The target was the methylated-DNA-[protein]-cysteine S-methyltransferase DNA binding domain-containing protein from Actinomycetota.

Target sequence: MTLTGSRLSAERSNVSDRSGLTSFEVDVAAVLDQLREGEVVTYGEVAAEAGHPGAARAVGSLLSRLPDAGFCWWRVVTATGRLAPDCEQEQAERLRAEGVEVVDGRVRGLSRYA

Starting binder: MSLEEILELMKKAKTFAEKRAAADAVFEYYEERVGSKEEVARKVEAWLRENESKIPPSVLRLMAAELRRLKKKIEEERRRAQ

Structure prediction before any mutation:
Amino acid sequence: MTLTGSRLSAERSNVSDRSGLTSFEVDVAAVLDQLREGEVVTYGEVAAEAGHPGAARAVGSLLSRLPDAGFCWWRVVTATGRLAPDCEQEQAERLRAEGVEVVDGRVRGLSRYA
Amino acid sequence: MSLEEILELMKKAKTFAEKRAAADAVFEYYEERVGSKEEVARKVEAWLRENESKIPPSVLRLMAAELRRLKKKIEEERRRAQ
């Protein structure tokens, strides 16, 4: 171990740097990185897919704490399709740009394809 | 693989990768049988309408998103032809 060991806390300089993530956060990031344009998932689905069923709240907490980690946070909604209340307008704009219909702070369900 | 077999795969899919593969398989099924993106989109949309209650919600959302992307591509091609 040469000079590399001296970088314990200073290596967080990158805007999209994910080097400080917990095991849970890494698992969540891997799930979110699989999403394509216009795909919407729930917090519970992300948690279950990451191997942590029941951890929907922790997913929400992660996304609110790390807005600059490069996650597609706008693609995640509640089980009823509700947007995040503190960023509702930005989330709706991003989803609509991806072709997702958003009305009154809620993603419309599949019924609009019938 | 038949559409019935694909529907059974959708019901059994647990991981995101399995769900995506099952969703894609319906599009691939029609791509092999019809001659245009427009007809693929029409056939998939009709199939979704007929089978909506049988499709797991997470797979249904993936298919809906793929259908929207396909329709967007069709419209882009139509505009370029003008």

All structures and binding outcomes described here were computed predictions, not measurements.

## Mutant 1: Ala64Ile/Ala65Leu

In binder helix 4, Ala64 grazed target Leu110 and Tyr113, and Ala65 rested against target Glu39. Relative to the starting design, Ala64Ile/Ala65Leu was predicted to strongly disfavor complex formation. No reliable binding arrangement emerged. Crowding at position 65 was a plausible cause, although the substitutions were not separated.

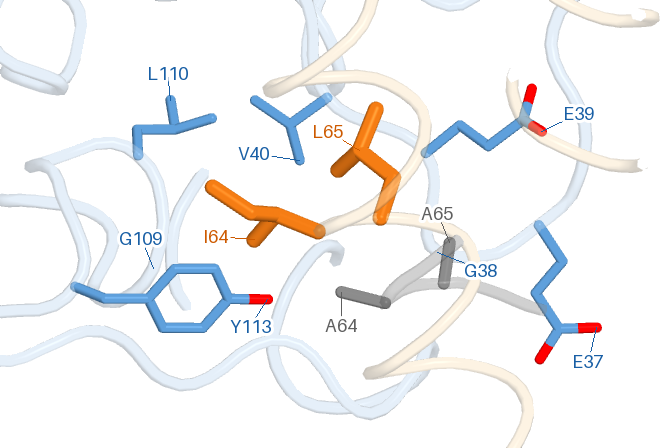
Ala64Ile/Ala65Leu, with old side chains gray, new ones orange, and target residues, including Glu39, Leu110 and Tyr113, blue. Throughout, dashed lines are the polar contacts of just the one model drawn; a bond that most other predictions lack is treated as absent in the text.

## Mutant 2: Glu66Asp/Arg68His

In helix 4, Glu66 formed a salt bridge with target Arg36, while Arg68 hydrogen-bonded to target Tyr113 and the Gly38 and Gly99 backbones. Glu66Asp/Arg68His gave a looser predicted binder than the current lead. Asp66 lost the bridge and lay near like-charged target Glu39, and His68 kept only packing against target Gly99. Both replacements probably lacked the necessary reach.

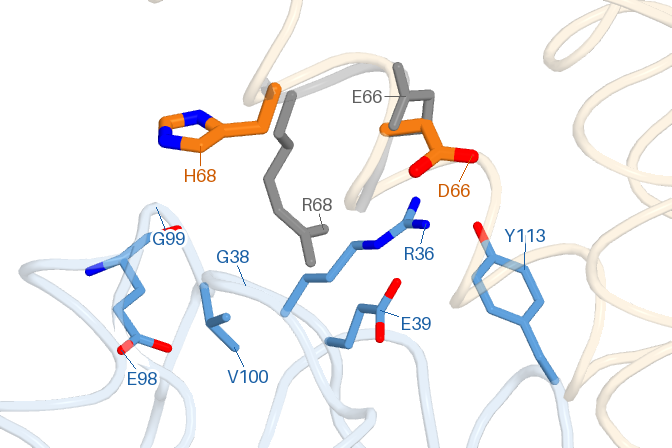
Glu66Asp/Arg68His with target Arg36, Glu39, Gly99 and Tyr113.

## Mutant 3: Arg20Leu

Arg20, in helix 2, hydrogen-bonded to the target's Gln34 backbone, lay against its Arg36 and paired with its Glu39. In the model, Arg20Leu appeared to compromise binding severely. The binder could not be placed reliably, presumably because leucine offered neither charge nor side-chain hydrogen bonds.

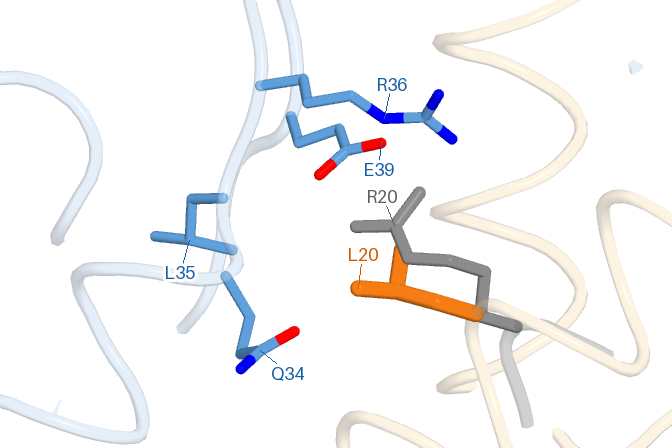
Arg20Leu with target Gln34, Arg36 and Glu39.

## Mutant 4: Glu45Ala/Arg68Pro

Binder Glu45, in helix 3, had no persistent target contact, whereas Arg68 engaged target Gly38, Gly99 and Tyr113. Relative to the current lead, Glu45Ala/Arg68Pro was predicted to disfavor complex formation. Ala45 skimmed target Ala114, and Pro68 held no lasting contact. Lost hydrogen bonds and proline's strain on a helix may have outweighed new packing by binder Phe16 and Ala65.

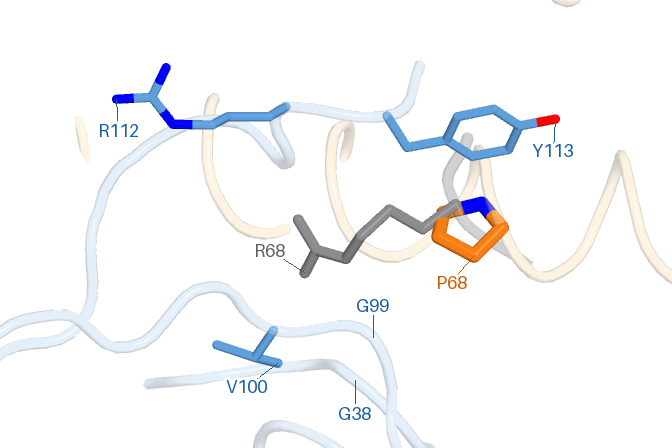
Arg68Pro with target Gly38, Gly99 and Tyr113.

## Mutant 5: Arg49Asn

Binder Arg49, in helix 3, had no regular partner on the target. With Arg49Asn, modelled binding was about as tight as for the current lead, which was retained. Asn49 was equally unengaged, which probably explained the tolerance despite some contact changes elsewhere.

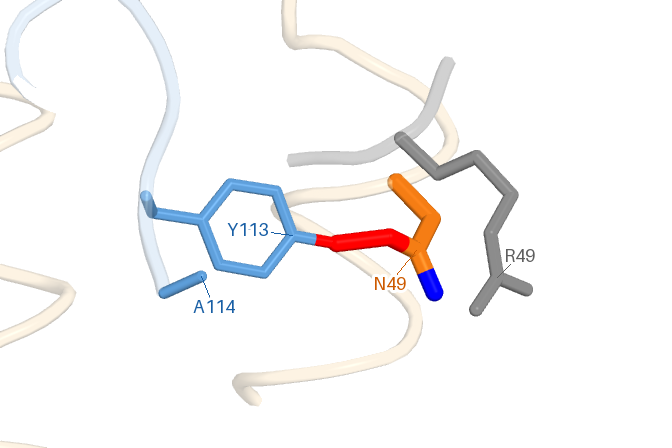
Arg49Asn with target Tyr113 and Ala114.

## Mutant 6: Arg69Gln

Arg69, in helix 4, gripped a target loop, lying against Arg36, hydrogen-bonding to the Glu37 backbone and pairing with Glu39. Arg69Gln appeared to compromise predicted binding. Gln69 touched target Glu37 and bonded to the target's Glu98 backbone, but a neutral amide apparently could not make up for the salt bridge.

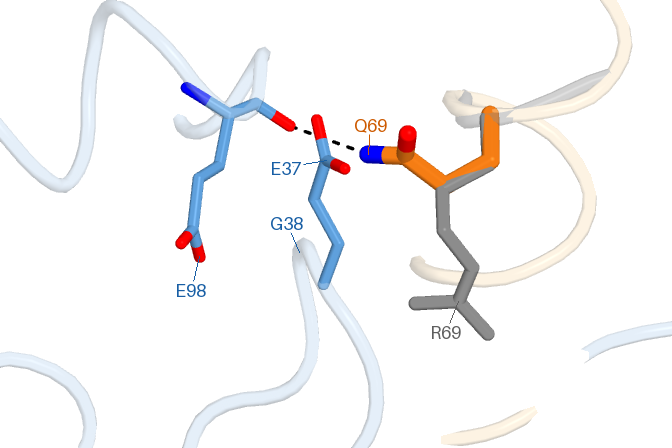
Arg69Gln with target Glu37 and Glu98, the old binder superimposed on the new pose.

## Mutant 7: Ala65Lys

The methyl group of binder Ala65 sat against target Glu39. Relative to the current lead, Ala65Lys was predicted to strongly disfavor complex formation. No dependable complex was obtained, despite lysine's complementary charge. Together with mutant 1, this suggested room for only a small side chain.

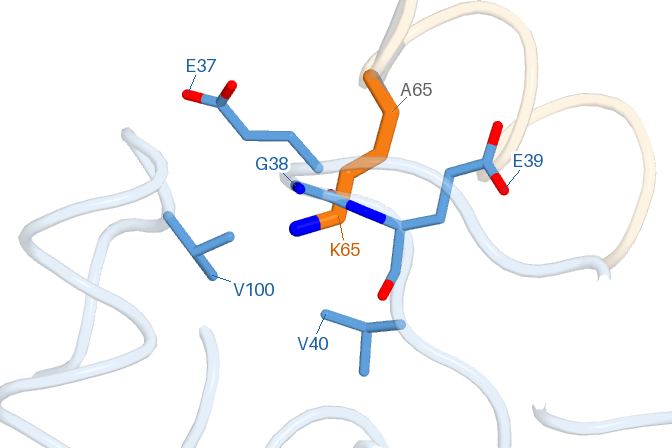
Ala65Lys with target Glu37, Glu39 and Val40, the mutant superimposed on the earlier pose.

## Mutant 8: Lys72Tyr

Lys72, in helix 4, formed a salt bridge with target Glu37. Lys72Tyr yielded a looser predicted binder than the current lead. Tyr72 leaned on target Gly99 instead, and binder Arg61 and Arg69 lost their hydrogen bonds to the target backbone. The charge pair may have helped keep the helix aligned.

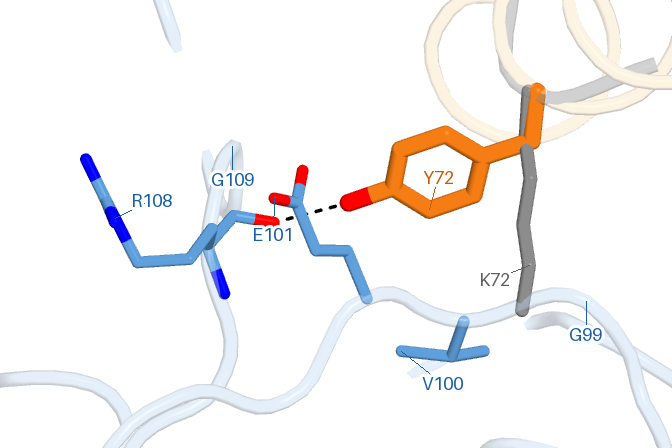
Lys72Tyr with target Gly99, Val100 and Glu101, the old binder superimposed on the new pose.

## Mutant 9: Phe16Ser/Glu45Met

Phe16, in helix 2, nestled against target Gln34, Leu35 and Glu49, its backbone hydrogen-bonding to the last; binder Glu45 had no stable partner. In the model, Phe16Ser/Glu45Met appeared to compromise binding. Ser16 kept the backbone bond and added a side-chain bond to target Glu49, while Met45 met target Tyr113 and Ala114. These gains perhaps failed to offset the ring's lost packing.

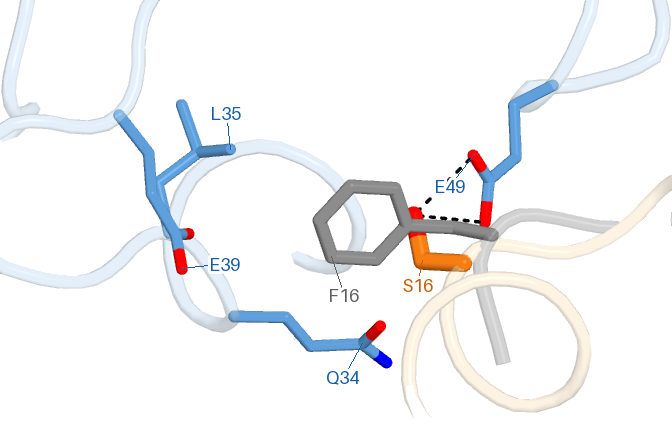
Phe16Ser with target Gln34, Leu35 and Glu49.

## Mutant 10: Phe16Pro

Binder Phe16 supplied both side-chain packing and the backbone bond to target Glu49. Relative to the current lead, Phe16Pro was predicted to disfavor complex formation sharply. The binder's placement became uncertain. Proline, lacking an amide hydrogen, probably removed that bond along with much of the packing.

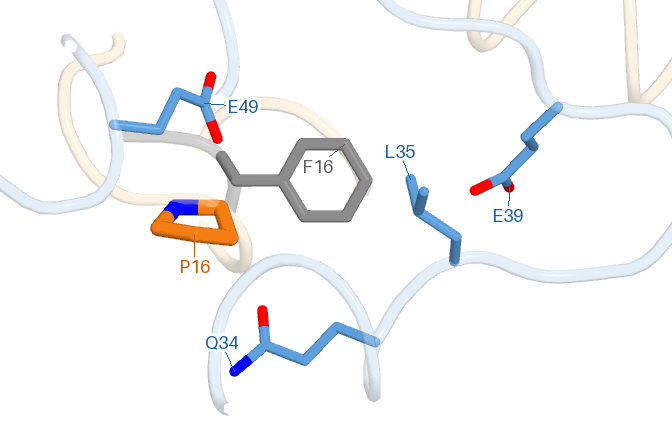
Phe16Pro with target Gln34, Leu35 and Glu49.

## Mutant 11: Ser58Met/Ala64Tyr

In helix 4, Ser58 only brushed target Glu45, as Ala64 did target Leu110 and Tyr113. Ser58Met/Ala64Tyr gave a tighter predicted binder than the current lead and was carried forward. Met58 settled against target Val41 and Glu45, whereas Tyr64 found no steady partner. The binder shifted, its Lys19 and Asp24 gaining salt bridges to target Glu49 and Arg36, respectively. Methionine's longer nonpolar chain may have helped, but neither substitution was isolated.

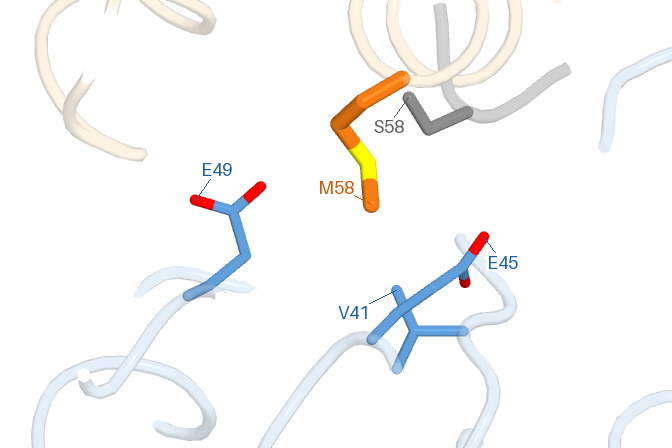
Ser58Met with target Val41, Glu45 and Glu49.

## Mutant 12: Arg20Gln/Arg61Ile

Binder Arg20 engaged target Gln34, Arg36 and Glu39. Arg61, in helix 4, bonded to the target's Val40 backbone, paired with its Glu45 and touched its Leu110. Arg20Gln/Arg61Ile appeared to compromise predicted binding severely. Gln20 hydrogen-bonded to target Gln34 and Glu39, but Ile61 made only glancing contacts. Losing the arginines' salt bridges was the likely cause, compounded by binder Glu66 parting from target Arg36.

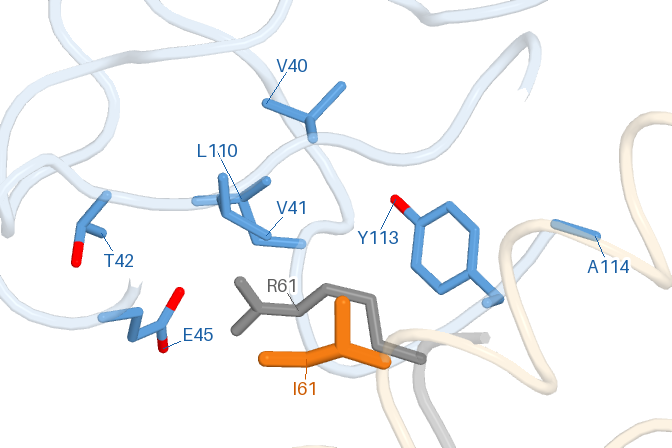
Arg61Ile with target Val40, Glu45 and Leu110.

## Mutant 13: Phe16Leu

Binder Phe16 still lay against target Gln34, Leu35 and Glu49. Relative to the current lead, Phe16Leu was predicted to favor complex formation, and it was adopted. Leu16 retained the Gln34 packing and the backbone bond to Glu49, while binder Ala65 and Arg68 gained packing against target Gly38 and Gly99, respectively. A smaller hydrophobic residue with an intact backbone amide may have let the binder seat better.

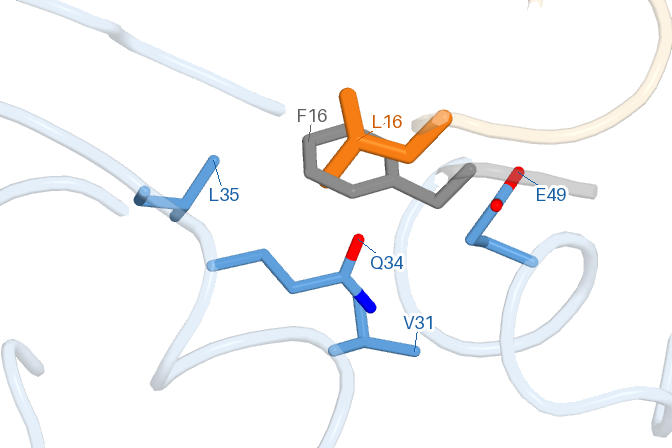
Phe16Leu with target Val31, Gln34, Leu35 and Glu49.

## Mutant 14: Ala17Asn/Arg69Asn

Ala17, in helix 2, grazed target Gln34, and Arg69 held target Arg36, Glu37 and Glu39. Ala17Asn/Arg69Asn produced a far looser predicted binder than the current lead. The Asn17 backbone bonded to target Gln34, while Asn69 kept only the bond to the target's Glu37 backbone. As in mutant 6, the missing salt bridge probably mattered, though Asn17 may have contributed.

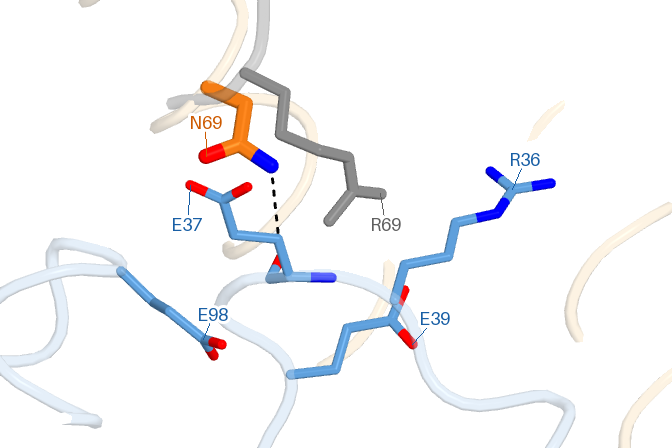
Arg69Asn with target Arg36, Glu37 and Glu39.

## Mutant 15: Thr15Tyr/Pro57Trp

Thr15, in a binder loop, skimmed target Glu49, and Pro57, in helix 4, rested on target Tyr113. In the model, Thr15Tyr/Pro57Trp appeared to boost binding, and both substitutions were kept. Tyr15 and Trp57 scarcely reached target Glu49 and Arg112, respectively, so their own contacts did not explain the gain. The effect may have been indirect: binder Asp24 regained its bridge to target Arg36, and Met58 added packing against target Glu49.

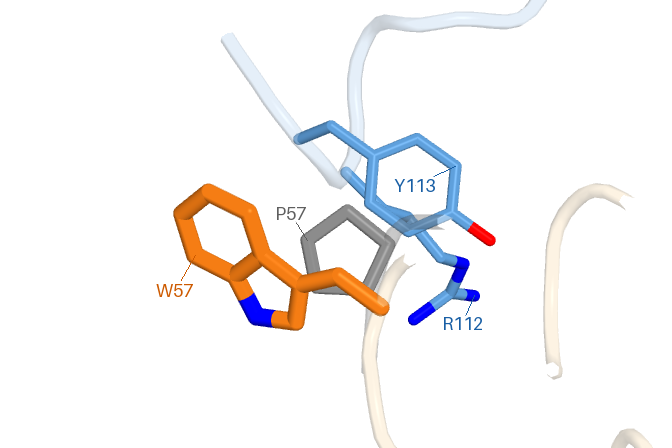
Pro57Trp with target Arg112 and Tyr113.

## Mutant 16: Glu52Gly

Glu52, in helix 3, made marginal contact with target Arg112. Relative to the current lead, Glu52Gly was predicted to leave complex formation essentially unaffected, and it was not adopted. Gly52 formed a backbone hydrogen bond to that arginine, perhaps offset by glycine's low helix propensity.

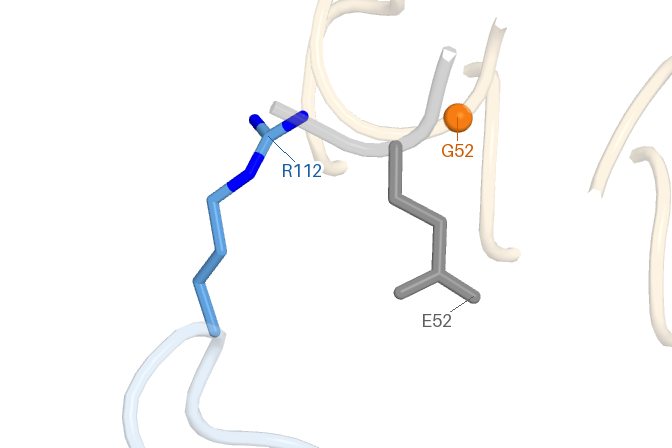
Glu52Gly with target Arg112.

## Mutant 17: Lys14Met/Glu66Ala

Lys14, in a binder loop, brushed target Glu49, while Glu66 paired with target Arg36. With Lys14Met/Glu66Ala, modelled binding was much looser than for the current lead. Met14 remained peripheral, and Ala66 had no lasting contact. The lost salt bridge was the likelier cause, consistent with mutant 2, although Glu66 was never changed alone.

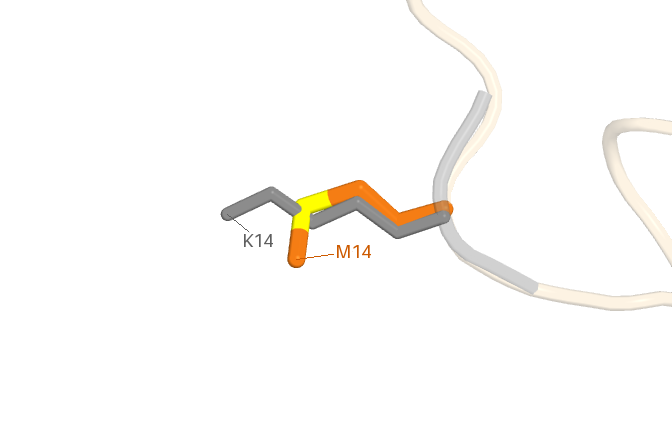
Lys14Met, with no target residue near enough to be drawn.

## Mutant 18: Leu60Phe/Leu62Lys

In helix 4, Leu60 lightly touched target Arg112, and Leu62 lay against target Glu39. Leu60Phe/Leu62Lys appeared to compromise predicted binding greatly. Phe60 made no consistent contact, Lys62 hardly reached Glu39, and binder Ala17 lost its backbone bond to target Gln34. Position 62 may have needed nonpolar packing more than complementary charge, though the substitutions were not separated.

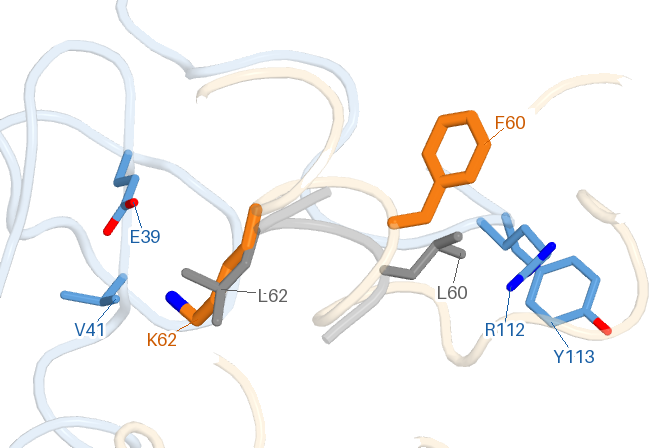
Leu60Phe/Leu62Lys with target Glu39, Val41, Arg112 and Tyr113.

## Final design and interface preferences

The best design carried Thr15Tyr/Phe16Leu/Pro57Trp/Ser58Met/Ala64Tyr. It was predicted to bind far better than the starting design, with a confidently modelled interface.

Final binder: MSLEEILELMKKAKYLAEKRAAADAVFEYYEERVGSKEEVARKVEAWLRENESKIPWMVLRLMYAELRRLKKKIEEERRRAQ

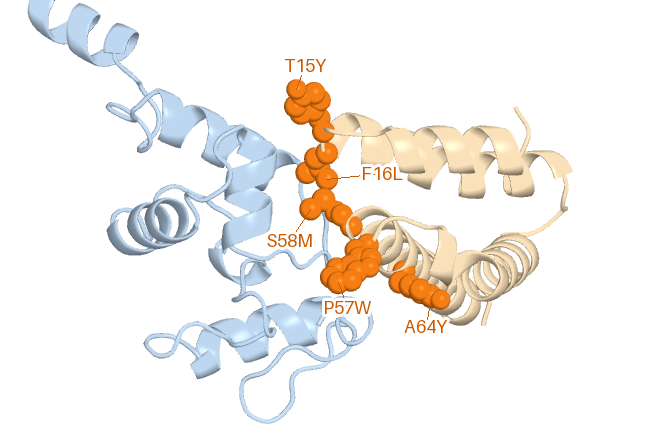
The final complex, with the target pale blue, the binder pale orange and the substituted side chains as orange spheres.

The predictions favored long, charged side chains on binder helices 2 and 4, matched to a largely acidic target surface. Binder Arg20 and Arg69 paired with target Glu39, Arg61 with target Glu45, Lys72 with target Glu37, and Lys19 with target Glu49. These arginines and Arg68 also hydrogen-bonded to the target backbone, while binder Asp24 and Glu66 countered target Arg36.

For packing, the predictions favored leucine over phenylalanine at binder position 16 and a small residue at 65. Paired substitutions gave less direct support for methionine at 58, leucine at 62 and aromatics at 15, 57 and 64. The predictions disfavored mutants that shortened or neutralized the charged anchors, enlarged Ala65, placed serine or proline at 16, or introduced lysine at 62 or 65, even beside a target glutamate.